User: The target is a bacterial DNA-(apurinic or apyrimidinic site) lyase, and the binder is a 70-residue miniprotein. Structures and outcomes alike are computed here, not measured.

Target sequence: MSPAASHRLRLRVPEPFELDVVLRGHGWVALAPHVYDRERIRWSTTVDLSAVGARGPVVDLDLRQRDGAVLEAQVRARAPLDRTMLARVREALVTSLALDFELEPFWARCADTPRLAWVQQRGAGRLLRSPTLFEDLLKLLMTTNCSWANTESMVTRTTSALGRRGPSGRHAFPSARACARQDEAFWRDVARVGYRASHCRALAQGFASGQLSRADFDDPSLATDEVRRRLLALPGFGPYAAGQALRLLGRFDDLALDSWVRSRAAELHGLVSGDASGSDRAIAACYAEFDEYAGLALWMDVTRAWHTPGSGED

Starting binder sequence: MSFDELEDLAKKMSDDPEFMEKFKELMKKAGGDWKAMMKLAKDLAKELGHDLTDDEVEKLMFMLYMFNFQ

Predicted complex (target, then binder):
Amino acid sequence: MSPAASHRLRLRVPEPFELDVVLRGHGWVALAPHVYDRERIRWSTTVDLSAVGARGPVVDLDLRQRDGAVLEAQVRARAPLDRTMLARVREALVTSLALDFELEPFWARCADTPRLAWVQQRGAGRLLRSPTLFEDLLKLLMTTNCSWANTESMVTRTTSALGRRGPSGRHAFPSARACARQDEAFWRDVARVGYRASHCRALAQGFASGQLSRADFDDPSLATDEVRRRLLALPGFGPYAAGQALRLLGRFDDLALDSWVRSRAAELHGLVSGDASGSDRAIAACYAEFDEYAGLALWMDVTRAWHTPGSGED
Amino acid sequence: MSFDELEDLAKKMSDDPEFMEKFKELMKKAGGDWKAMMKLAKDLAKELGHDLTDDEVEKLMFMLYMFNFQ
């Protein structure tokens, strides 16, 4: 398939900024449709612009960081993109790279906290998201109760089966509308998502019909407890998946505790084993000075080693 | 070890049901048992031919979390 049109898009980002830190903030970059060349720090992906807004083409994106404060995206489409479509590409990138997070107050507090000074120094705290909340939530369903290899396979099968192809031939992640047209047998037999089949179908139908929207979860007037309650009401969403979704929604007043995070945090802070409530309160106390960013501070603290260059880091 | 080599090791360790059962059990203790979890992971890696530094084991632990604890 030959590309018909190519555009160059530039995004200015707050400094400091490291594209690698955002892309490796959690596991999303390993899932379709992303391709990450870690050696060159180049991110390729494919976005169905009709999923981000009204009707639109599928585009291929190839993104790199140029001069510290500028990201450059090569945008490929089958036909020239007008200003409206280029604005949607920009919006998808802003959402995906969490450029809408307001992190300056967080970084100021990190700078005064020795264990977290690296966060300010590297501009950490932005976590890779998807262009739509639907994609994030469907991927989260596919992470539950299984290995990462199974998650990767489920995402790949779903994307290959239902995703529209970009000029490169790579499939974009499918829209809620495309997913909603599928019956439960598709989820069971083609995507092979196991017990999640009815959950995946219900989620897709909710977003495609408009019964669910990003605004139901991302409205700033909603308290975090209400957003959590709404997430927990989604079929297949337990406390783990809801906590992960809150983190991707920028609800950092939620600690998003799970067993692994608790274990690492307890070791980092020398916390003594006790009942679960006492342990959670002790962890919360360690990050109380971060206020509405407490959950992000915790996540950066417990994942620091992942971002630190090691002897085999190349 | 390179990032890719650690990732391959994590995938191989994730396929060991006895290791994964014990690893999850240690994670679920009240307050967790991070030192025991690191030792368990380091010991299995050594059985598989890799004598990892503590920094490498910590990166491996995050990969095991991301691959299996959902």
């Amino acid at each position: 398939m030959s590309p018909a049109a190519s555009h160059r898009l530039r995004l200015r980002v707050p400094e400091p900024f490291e594209l690698d830190v955002v892309l490796r903030g959690h596991g999303w970059v390993a899932l379709a449709p992303h391709v990450y060349d870690r050696e060159r720090i180049r991110w390729s992906t494919t976005v169905d612009l009709s999923a981000v807004g009204a009707r639109g083409p599928v585009v291929d994106l190839d993104l790199r960081q140029r001069d510290g404060a500028v990201l450059e995206a090569q945008v490929r489409a089958r036909a020239p993109l007008d200003r409206t479509m280029l604005a949607r590409v920009r919006e998808a990138l802003v959402t995906s790279l969490a450029l809408d997070f307001e992190l300056e107050p967080f970084w100021a507090r990190c700078a005064d906290t020795p264990r977290l000074a690296w966060v300010q120094q590297r501009g950490a705290g932005r976590l890779l998201r998807s262009p739509t909340l639907f994609e994030d939530l469907l991927k989260l369903l596919m992470t539950t109760n299984c290995s990462w290899a199974n998650t990767e396979s489920m995402v790949t099968r779903t994307t290959s089966a239902l995703g529209r192809r970009g000029p490169s031939g790579r499939h974009a992640f499918p829209s809620a509308r495309a997913c909603a047209r599928q019956d439960e047998a598709f989820w069971r037999d083609v995507a092979r998502v196991g017990y999640r089949a009815s959950h995946c179908r219900a989620l897709a139908q909710g977003f495609a019909s408009g019964q669910l929207s990003r605004a139901d979860f991302d409205d700033p007037s909603l308290a975090t407890d209400e957003v959590r309650r709404r997430l927990l009401a989604l079929p297949g969403f337990g406390p783990y998946a809801a906590g992960q979704a809150l983190r991707l929604l920028g609800r950092f007043d939620d600690l998003a505790l799970d067993s692994w995070v608790r274990s690492r945090a307890a070791e980092l802070h020398g916390l003594v084993s006790g009942d679960a409530s006492g342990s959670d309160r002790a962890i919360a106390a360690c990050y109380a000075e971060f206020d509405e960013y407490a959950g992000l501070a915790l996540w950066m603290d417990v994942t620091r080693a992942w971002h630190t260059p090691g002897s085999g880091e190349d | 070890m390179s990032f890719d080599e650690l990732e391959d090791l994590a995938k191989k360790m994730s396929d060991d049901p006895e290791f994964m059962e014990k690893f999850k059990e240690l994670m679920k203790k009240a307050g967790g048992d991070w030192k025991a979890m690191m030792k368990l992971a380091k010991d299995l890696a050594k059985e598989l031919g890799h004598d990892l530094t503590d920094d490498e084991v910590e990166k491996l632990m995050f990969m095991l979390y991301m691959f299996n604890f959902q």

The first step is Met66Asn, in the binder's helix 4. What does it do?

Expert: It is predicted to weaken binding, so Met66 stays. Met66 packs on the target's His26, while Asn66 makes only slight contact with His26, Gly27 and Trp148. Nearby, binder Gln70 also loses its hydrogen bond to target Tyr240. The likely reason is that short, polar Asn offers less greasy surface than Met.

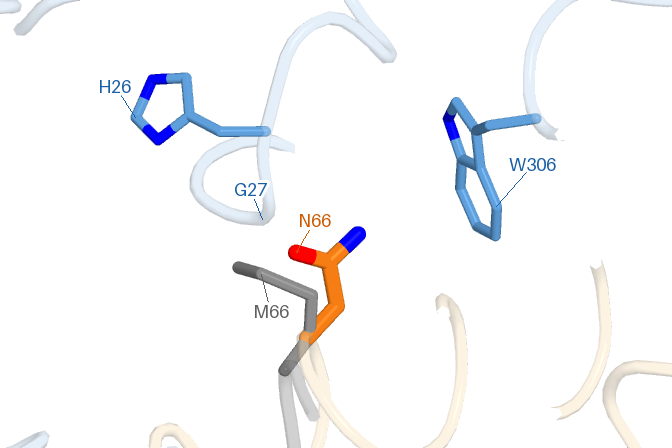
Binder replacement Met66Asn near target His26, Gly27 and Trp306, with the old side chain gray, the new one orange and the target blue. Each close-up shows one of several predicted models, with close polar atoms joined by dashes; the text follows the consensus of the predictions, so the two can differ.

User: The next step combines Phe3Met and Glu7Asp in helix 1 with Tyr65Arg in helix 4. How does the trio fare?

Expert: It is computed to be strongly unfavorable: the binder no longer settles into a confident position on the target, and all three replacements are dropped. Before, Phe3 packs on the target's Arg38 and Trp306, Glu7 has no steady contact, and Tyr65 hydrogen-bonds to Asp258 while packing on Trp260 and Trp299. Losing Tyr65's aromatic ring beside those tryptophans may contribute, but the step can't separate the three.

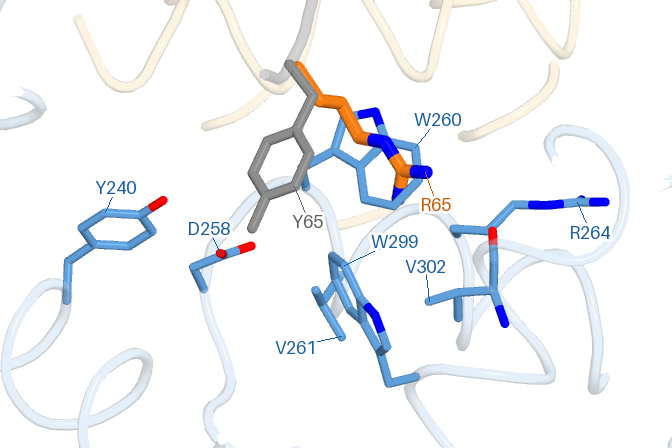
Binder replacement Tyr65Arg, laid onto the earlier design's pose, near target Asp258, Trp260 and Trp299.

User: What about Lys28Arg in helix 2 together with Glu56Tyr and Met66Phe in helix 4?

Expert: The set is predicted to be neutral, and the best design so far is unchanged. Arg28 brushes the target's Ser259 just as Lys28 does. Tyr56 gains packing on Gly310 and Gly312, where Glu56 has no steady contact, and Phe66 keeps His26 while adding Gly27. These extra contacts bring no predicted gain, and they don't show why.

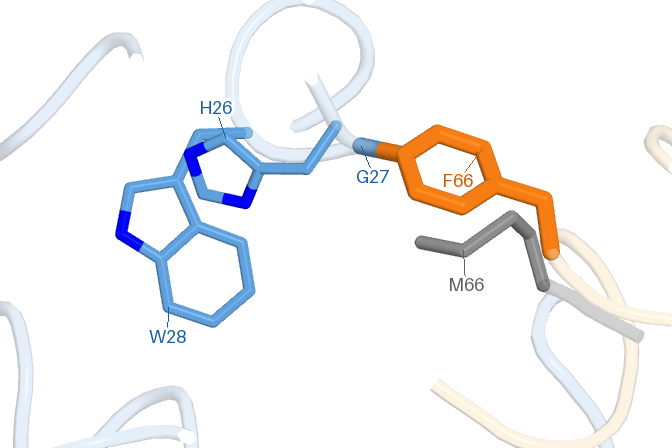
Binder replacement Met66Phe near target His26, Gly27 and Trp28.

User: Now Phe3Ile alone, in helix 1. Does the smaller side chain matter?

Expert: Yes, it is favored by the calculation, and Ile3 is carried forward. Phe3 packs on the target's Arg38 and Trp306; Ile3 is left with Trp306. It remains greasy, which suits Trp306, but a shorter contact list doesn't explain the improvement.

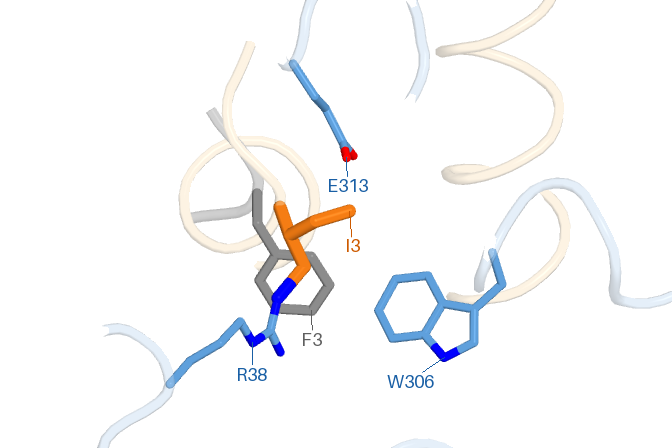
Binder replacement Phe3Ile near target Arg38, Trp306 and Glu313.

User: With Ile3 in place, the step is Asp4Tyr in helix 1, Met27His in helix 2 and Phe67Arg in helix 4. What happens?

Expert: This combination is predicted to be very harmful, with no trustworthy placement on the target, so none of it is kept. Asp4 forms a salt bridge with the target's Arg38, Met27 packs on Ser259 and Trp260, and Phe67 packs on Trp148 and shares a backbone-to-backbone hydrogen bond with it. One plausible cost is the loss of Asp4's negative charge opposite Arg38, though any of the three could be to blame.

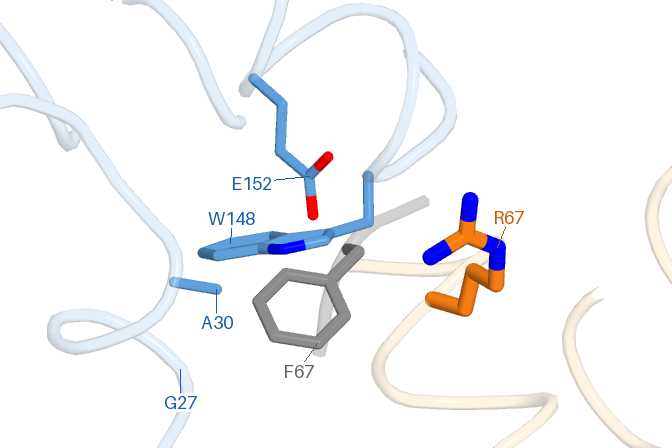
Binder replacement Phe67Arg near target Gly27, Ala30, Trp148 and Glu152.

User: And Ala30Leu in a loop, Tyr65Leu in helix 4 and Gln70Phe at the chain's end?

Expert: The calculation strongly disfavors them together, again without a reliable bound position, and the best design so far stands. Ala30 only grazes the target's Ser273, and Gln70 packs on Tyr240. Tyr65 does more: it packs on Tyr240, Asp258, Trp260 and Trp299 and hydrogen-bonds to Asp258. Leu65 is greasy but has neither a ring nor a hydroxyl, a probable handicap, although its share of the loss is unknown.

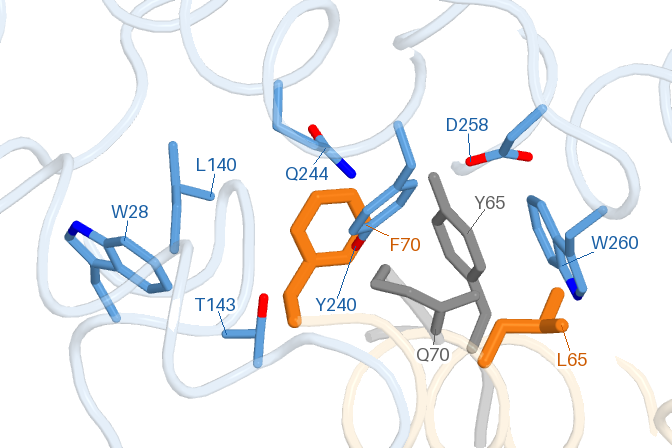
Binder replacements Tyr65Leu and Gln70Phe, laid onto the earlier design's pose, near target Tyr240, Asp258 and Trp260.

User: Next come Lys35Tyr in helix 3, Glu58Asp in helix 4 and Gln70Glu at the end. Are such modest changes tolerated?

Expert: Not as a group: they are computed to be highly unfavorable, the modelled complex loses its confident arrangement, and all three are discarded. Lys35 packs on the target's Glu267, Glu58 pairs with Arg264 and packs on Ala305, and Gln70 packs on Tyr240. Asp58 keeps the negative charge but is shorter, so it may reach Arg264 less well; the other two replacements could matter as much.

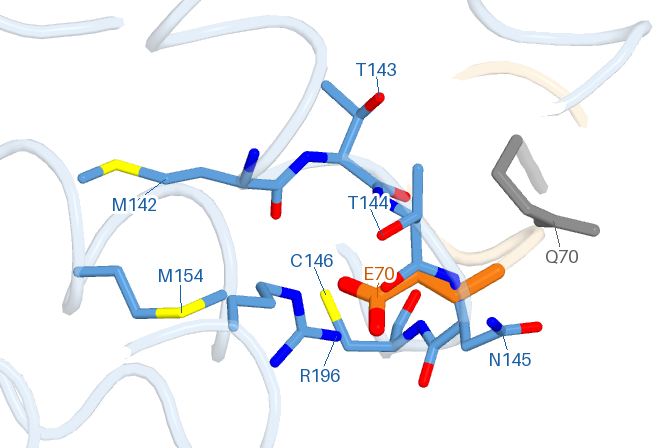
Binder replacement Gln70Glu, laid onto the earlier design's pose, near target Thr143, Asn145 and Arg196.

User: Then Ile3Val in helix 1, with Glu58Arg and Tyr65Phe in helix 4?

Expert: Binding is predicted to weaken greatly, with no dependable pose, so Ile3, Glu58 and Tyr65 remain. Ile3 packs on the target's Trp306, Glu58 has its salt bridge with Arg264, and Tyr65 has its hydrogen bond to Asp258. Arg58 would set positive charge near positive Arg264, a likely problem. Phe65 also lacks the hydroxyl, so the damage can't be assigned to one position.

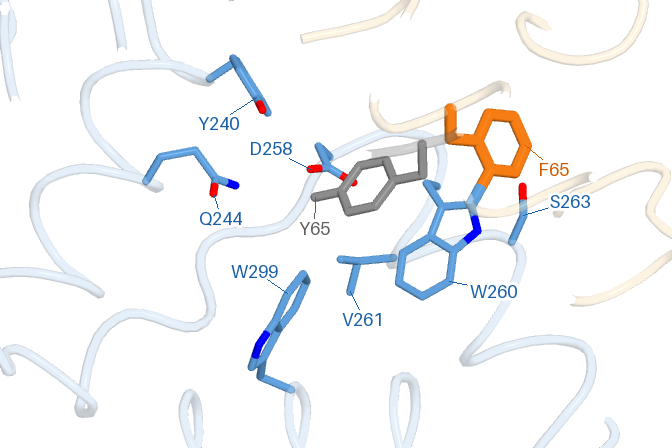
Binder replacement Tyr65Phe near target Tyr240, Asp258, Trp260 and Trp299.

User: What of Ala30Lys in the loop, Trp34Leu in helix 3 and Asp55Ser in helix 4?

Expert: Together they are predicted to be severely deleterious; the binder again finds no confident placement, and nothing is carried forward. Ala30 and Asp55 make only light contacts, with the target's Ser273 and with Ala305 and Gly310. Trp34 packs on Trp260, Ser263, Arg264 and Glu267, and its backbone hydrogen-bonds to Ser263. Leu34 has a smaller, non-aromatic surface to cover that patch, which may be the main cost, but the step doesn't isolate it.

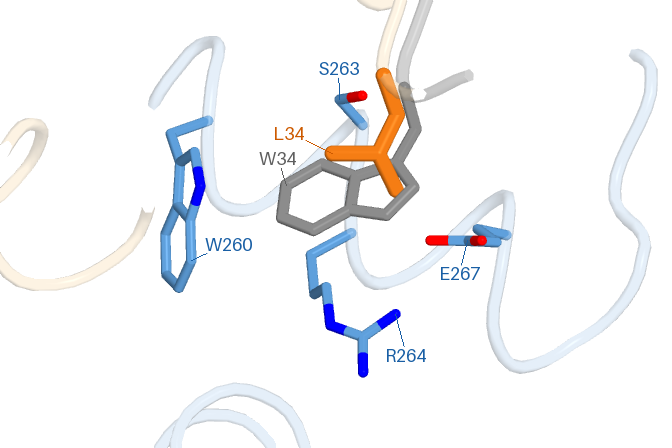
Binder replacement Trp34Leu near target Trp260, Ser263, Arg264 and Glu267.

User: Ile3Glu is tried alone. Could a negative charge suit that spot?

Expert: It is computed to be unfavorable, so Ile3 stays. Glu3 does form salt bridges with the target's Arg24 and Arg38, but the packing on Trp306 disappears, and so does neighboring Asp4's salt bridge with Arg38. The new charge pairs seem not to repay those losses, perhaps because Glu3 and Asp4 compete for the same arginine.

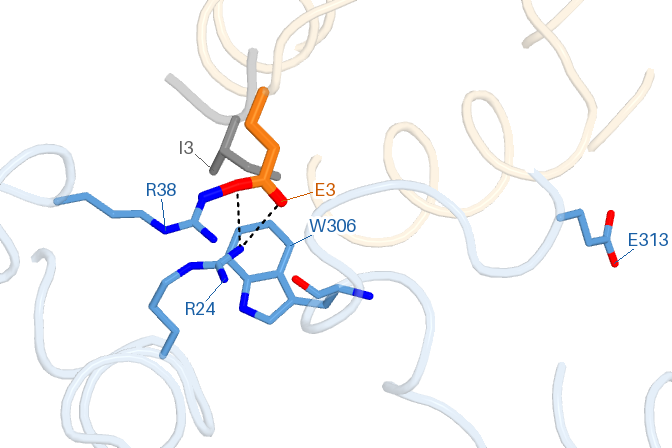
Binder replacement Ile3Glu near target Arg24, Arg38 and Trp306.

User: The following step is Ala30His in the loop, Asp55Leu in helix 4 and Phe69Gln near the chain's end. How does it come out?

Expert: It is predicted to be beneficial, and all three join the best design so far. His30 packs on the target's Gly274 and Asp275 and hydrogen-bonds to the backbone of Gly274, where Ala30 barely reached Ser273. Leu55 packs on Ala305 and Thr308. Gln69 packs on Tyr240 and hydrogen-bonds to it, replacing a bond made by Phe69's backbone. The fuller contacts probably help, but their separate shares are unknown.

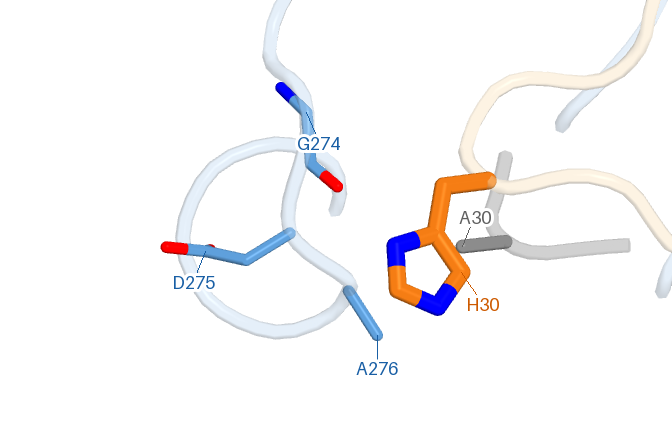
Binder replacement Ala30His near target Gly274, Asp275 and Ala276.

User: Phe62Trp, in helix 4, enlarges an aromatic side chain. Is bigger better here?

Expert: No, the calculation disfavors it, and Phe62 is retained. Both side chains pack on the same target residues, Trp260, Trp299, Thr303 and Trp306, and binder Gln69 even gains packing on Trp148. The contacts therefore don't explain the decline; Trp's extra bulk may simply fit less well.

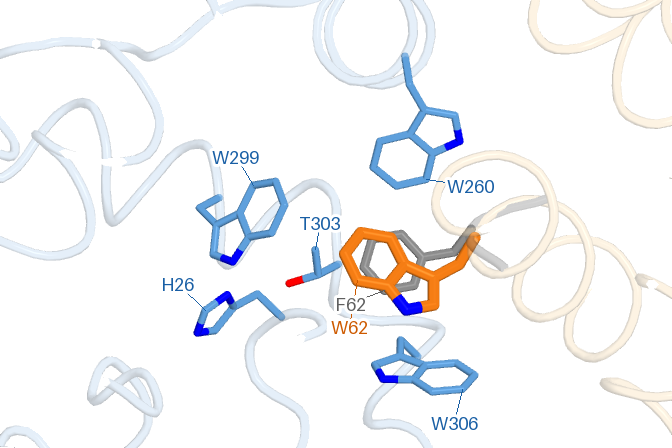
Binder replacement Phe62Trp near target Trp260, Trp299, Thr303 and Trp306.

User: Now Lys28Asn in helix 2, Gly31Leu in the loop and Met63Phe in helix 4?

Expert: The trio is predicted to strengthen binding, and it is carried forward. Asn28 hydrogen-bonds to the target's Ser259, which Lys28 only touched. Leu31 packs on Ala266, Leu271, Val272 and Ser279, where Gly31 had slight contact at most. Phe63 stays on Trp306, as Met63 did. A greasy side chain among Ala266, Leu271 and Val272 is a reasonable source of the gain, though the three aren't tested apart.

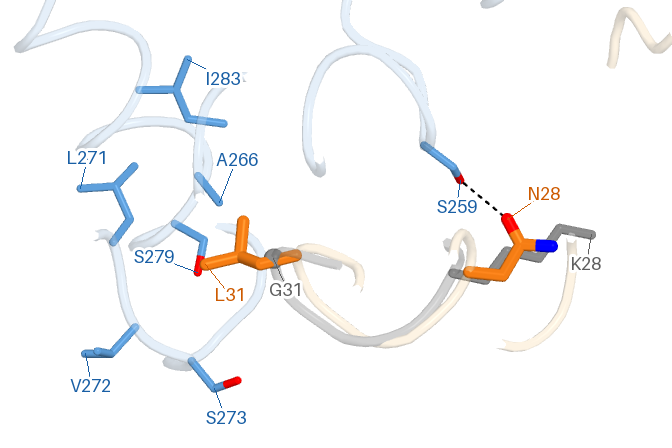
Binder replacements Lys28Asn and Gly31Leu near target Ser259, Ala266, Leu271, Val272 and Ser279.

User: And Ile3Glu again, this time with Lys11Arg in helix 1 and Phe67Glu in helix 4?

Expert: This is predicted to be neutral, so the best design so far keeps Ile3, Lys11 and Phe67. Glu3 pairs with the target's Arg24 but gives up packing on Arg38 and Trp306. Arg11 forms a salt bridge with Glu152, while Glu67 loses Phe67's firm packing and backbone bond at Trp148. Gains in charge pairing may offset lost packing, but the balance can't be split by position.

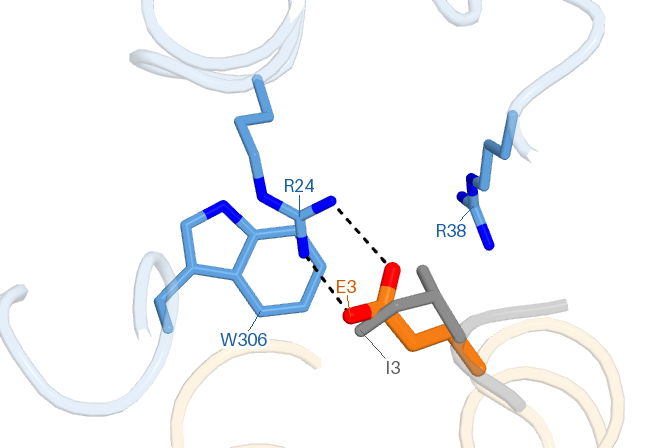
Binder replacement Ile3Glu near target Arg24, Arg38 and Trp306.

User: Which design is the overall best, and what does this target want from a binder?

Expert: The best is the design carrying Phe3Ile, Lys28Asn, Ala30His, Gly31Leu, Asp55Leu, Met63Phe and Phe69Gln, and it is predicted to bind far better than the start.

Final binder sequence: MSIDELEDLAKKMSDDPEFMEKFKELMNKHLGDWKAMMKLAKDLAKELGHDLTDLEVEKLMFFLYMFNQQ

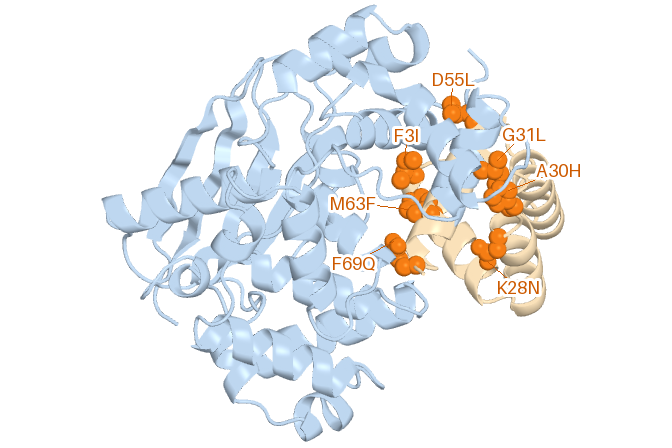
The whole final complex, with the target pale blue, the binder pale orange and the side chains that differ from the start as orange spheres.

The predictions favor greasy and aromatic side chains over the target's tryptophans. Phe62 covers Trp260, Trp299 and Trp306, and Trp is a poorer choice there. At position 3, Ile beats Phe beside Trp306; Glu is worse alone and neutral only in company. Met66 is better than Asn near His26, while Phe66 appears only in a neutral set.

Tyr65 and Trp34 look worth keeping: every set that changes either one fails badly, though always alongside other replacements. The same holds for Glu58, whose negative charge faces Arg264, and Asp4 similarly matches Arg38. Position 67 is less clear, since Arg sits in a failed set and Glu in a neutral one.

Around the edges, the favored sets fill thin contacts: Leu31 against Ala266, Leu271 and Val272, His30 at Gly274, Asn28 at Ser259, Leu55 by Ala305 and Thr308, and Gln69 at Tyr240. What to avoid, on these predictions, is trading Trp306 packing for charge alone, putting a short polar residue at position 66, or assuming that more contacts always mean stronger predicted binding.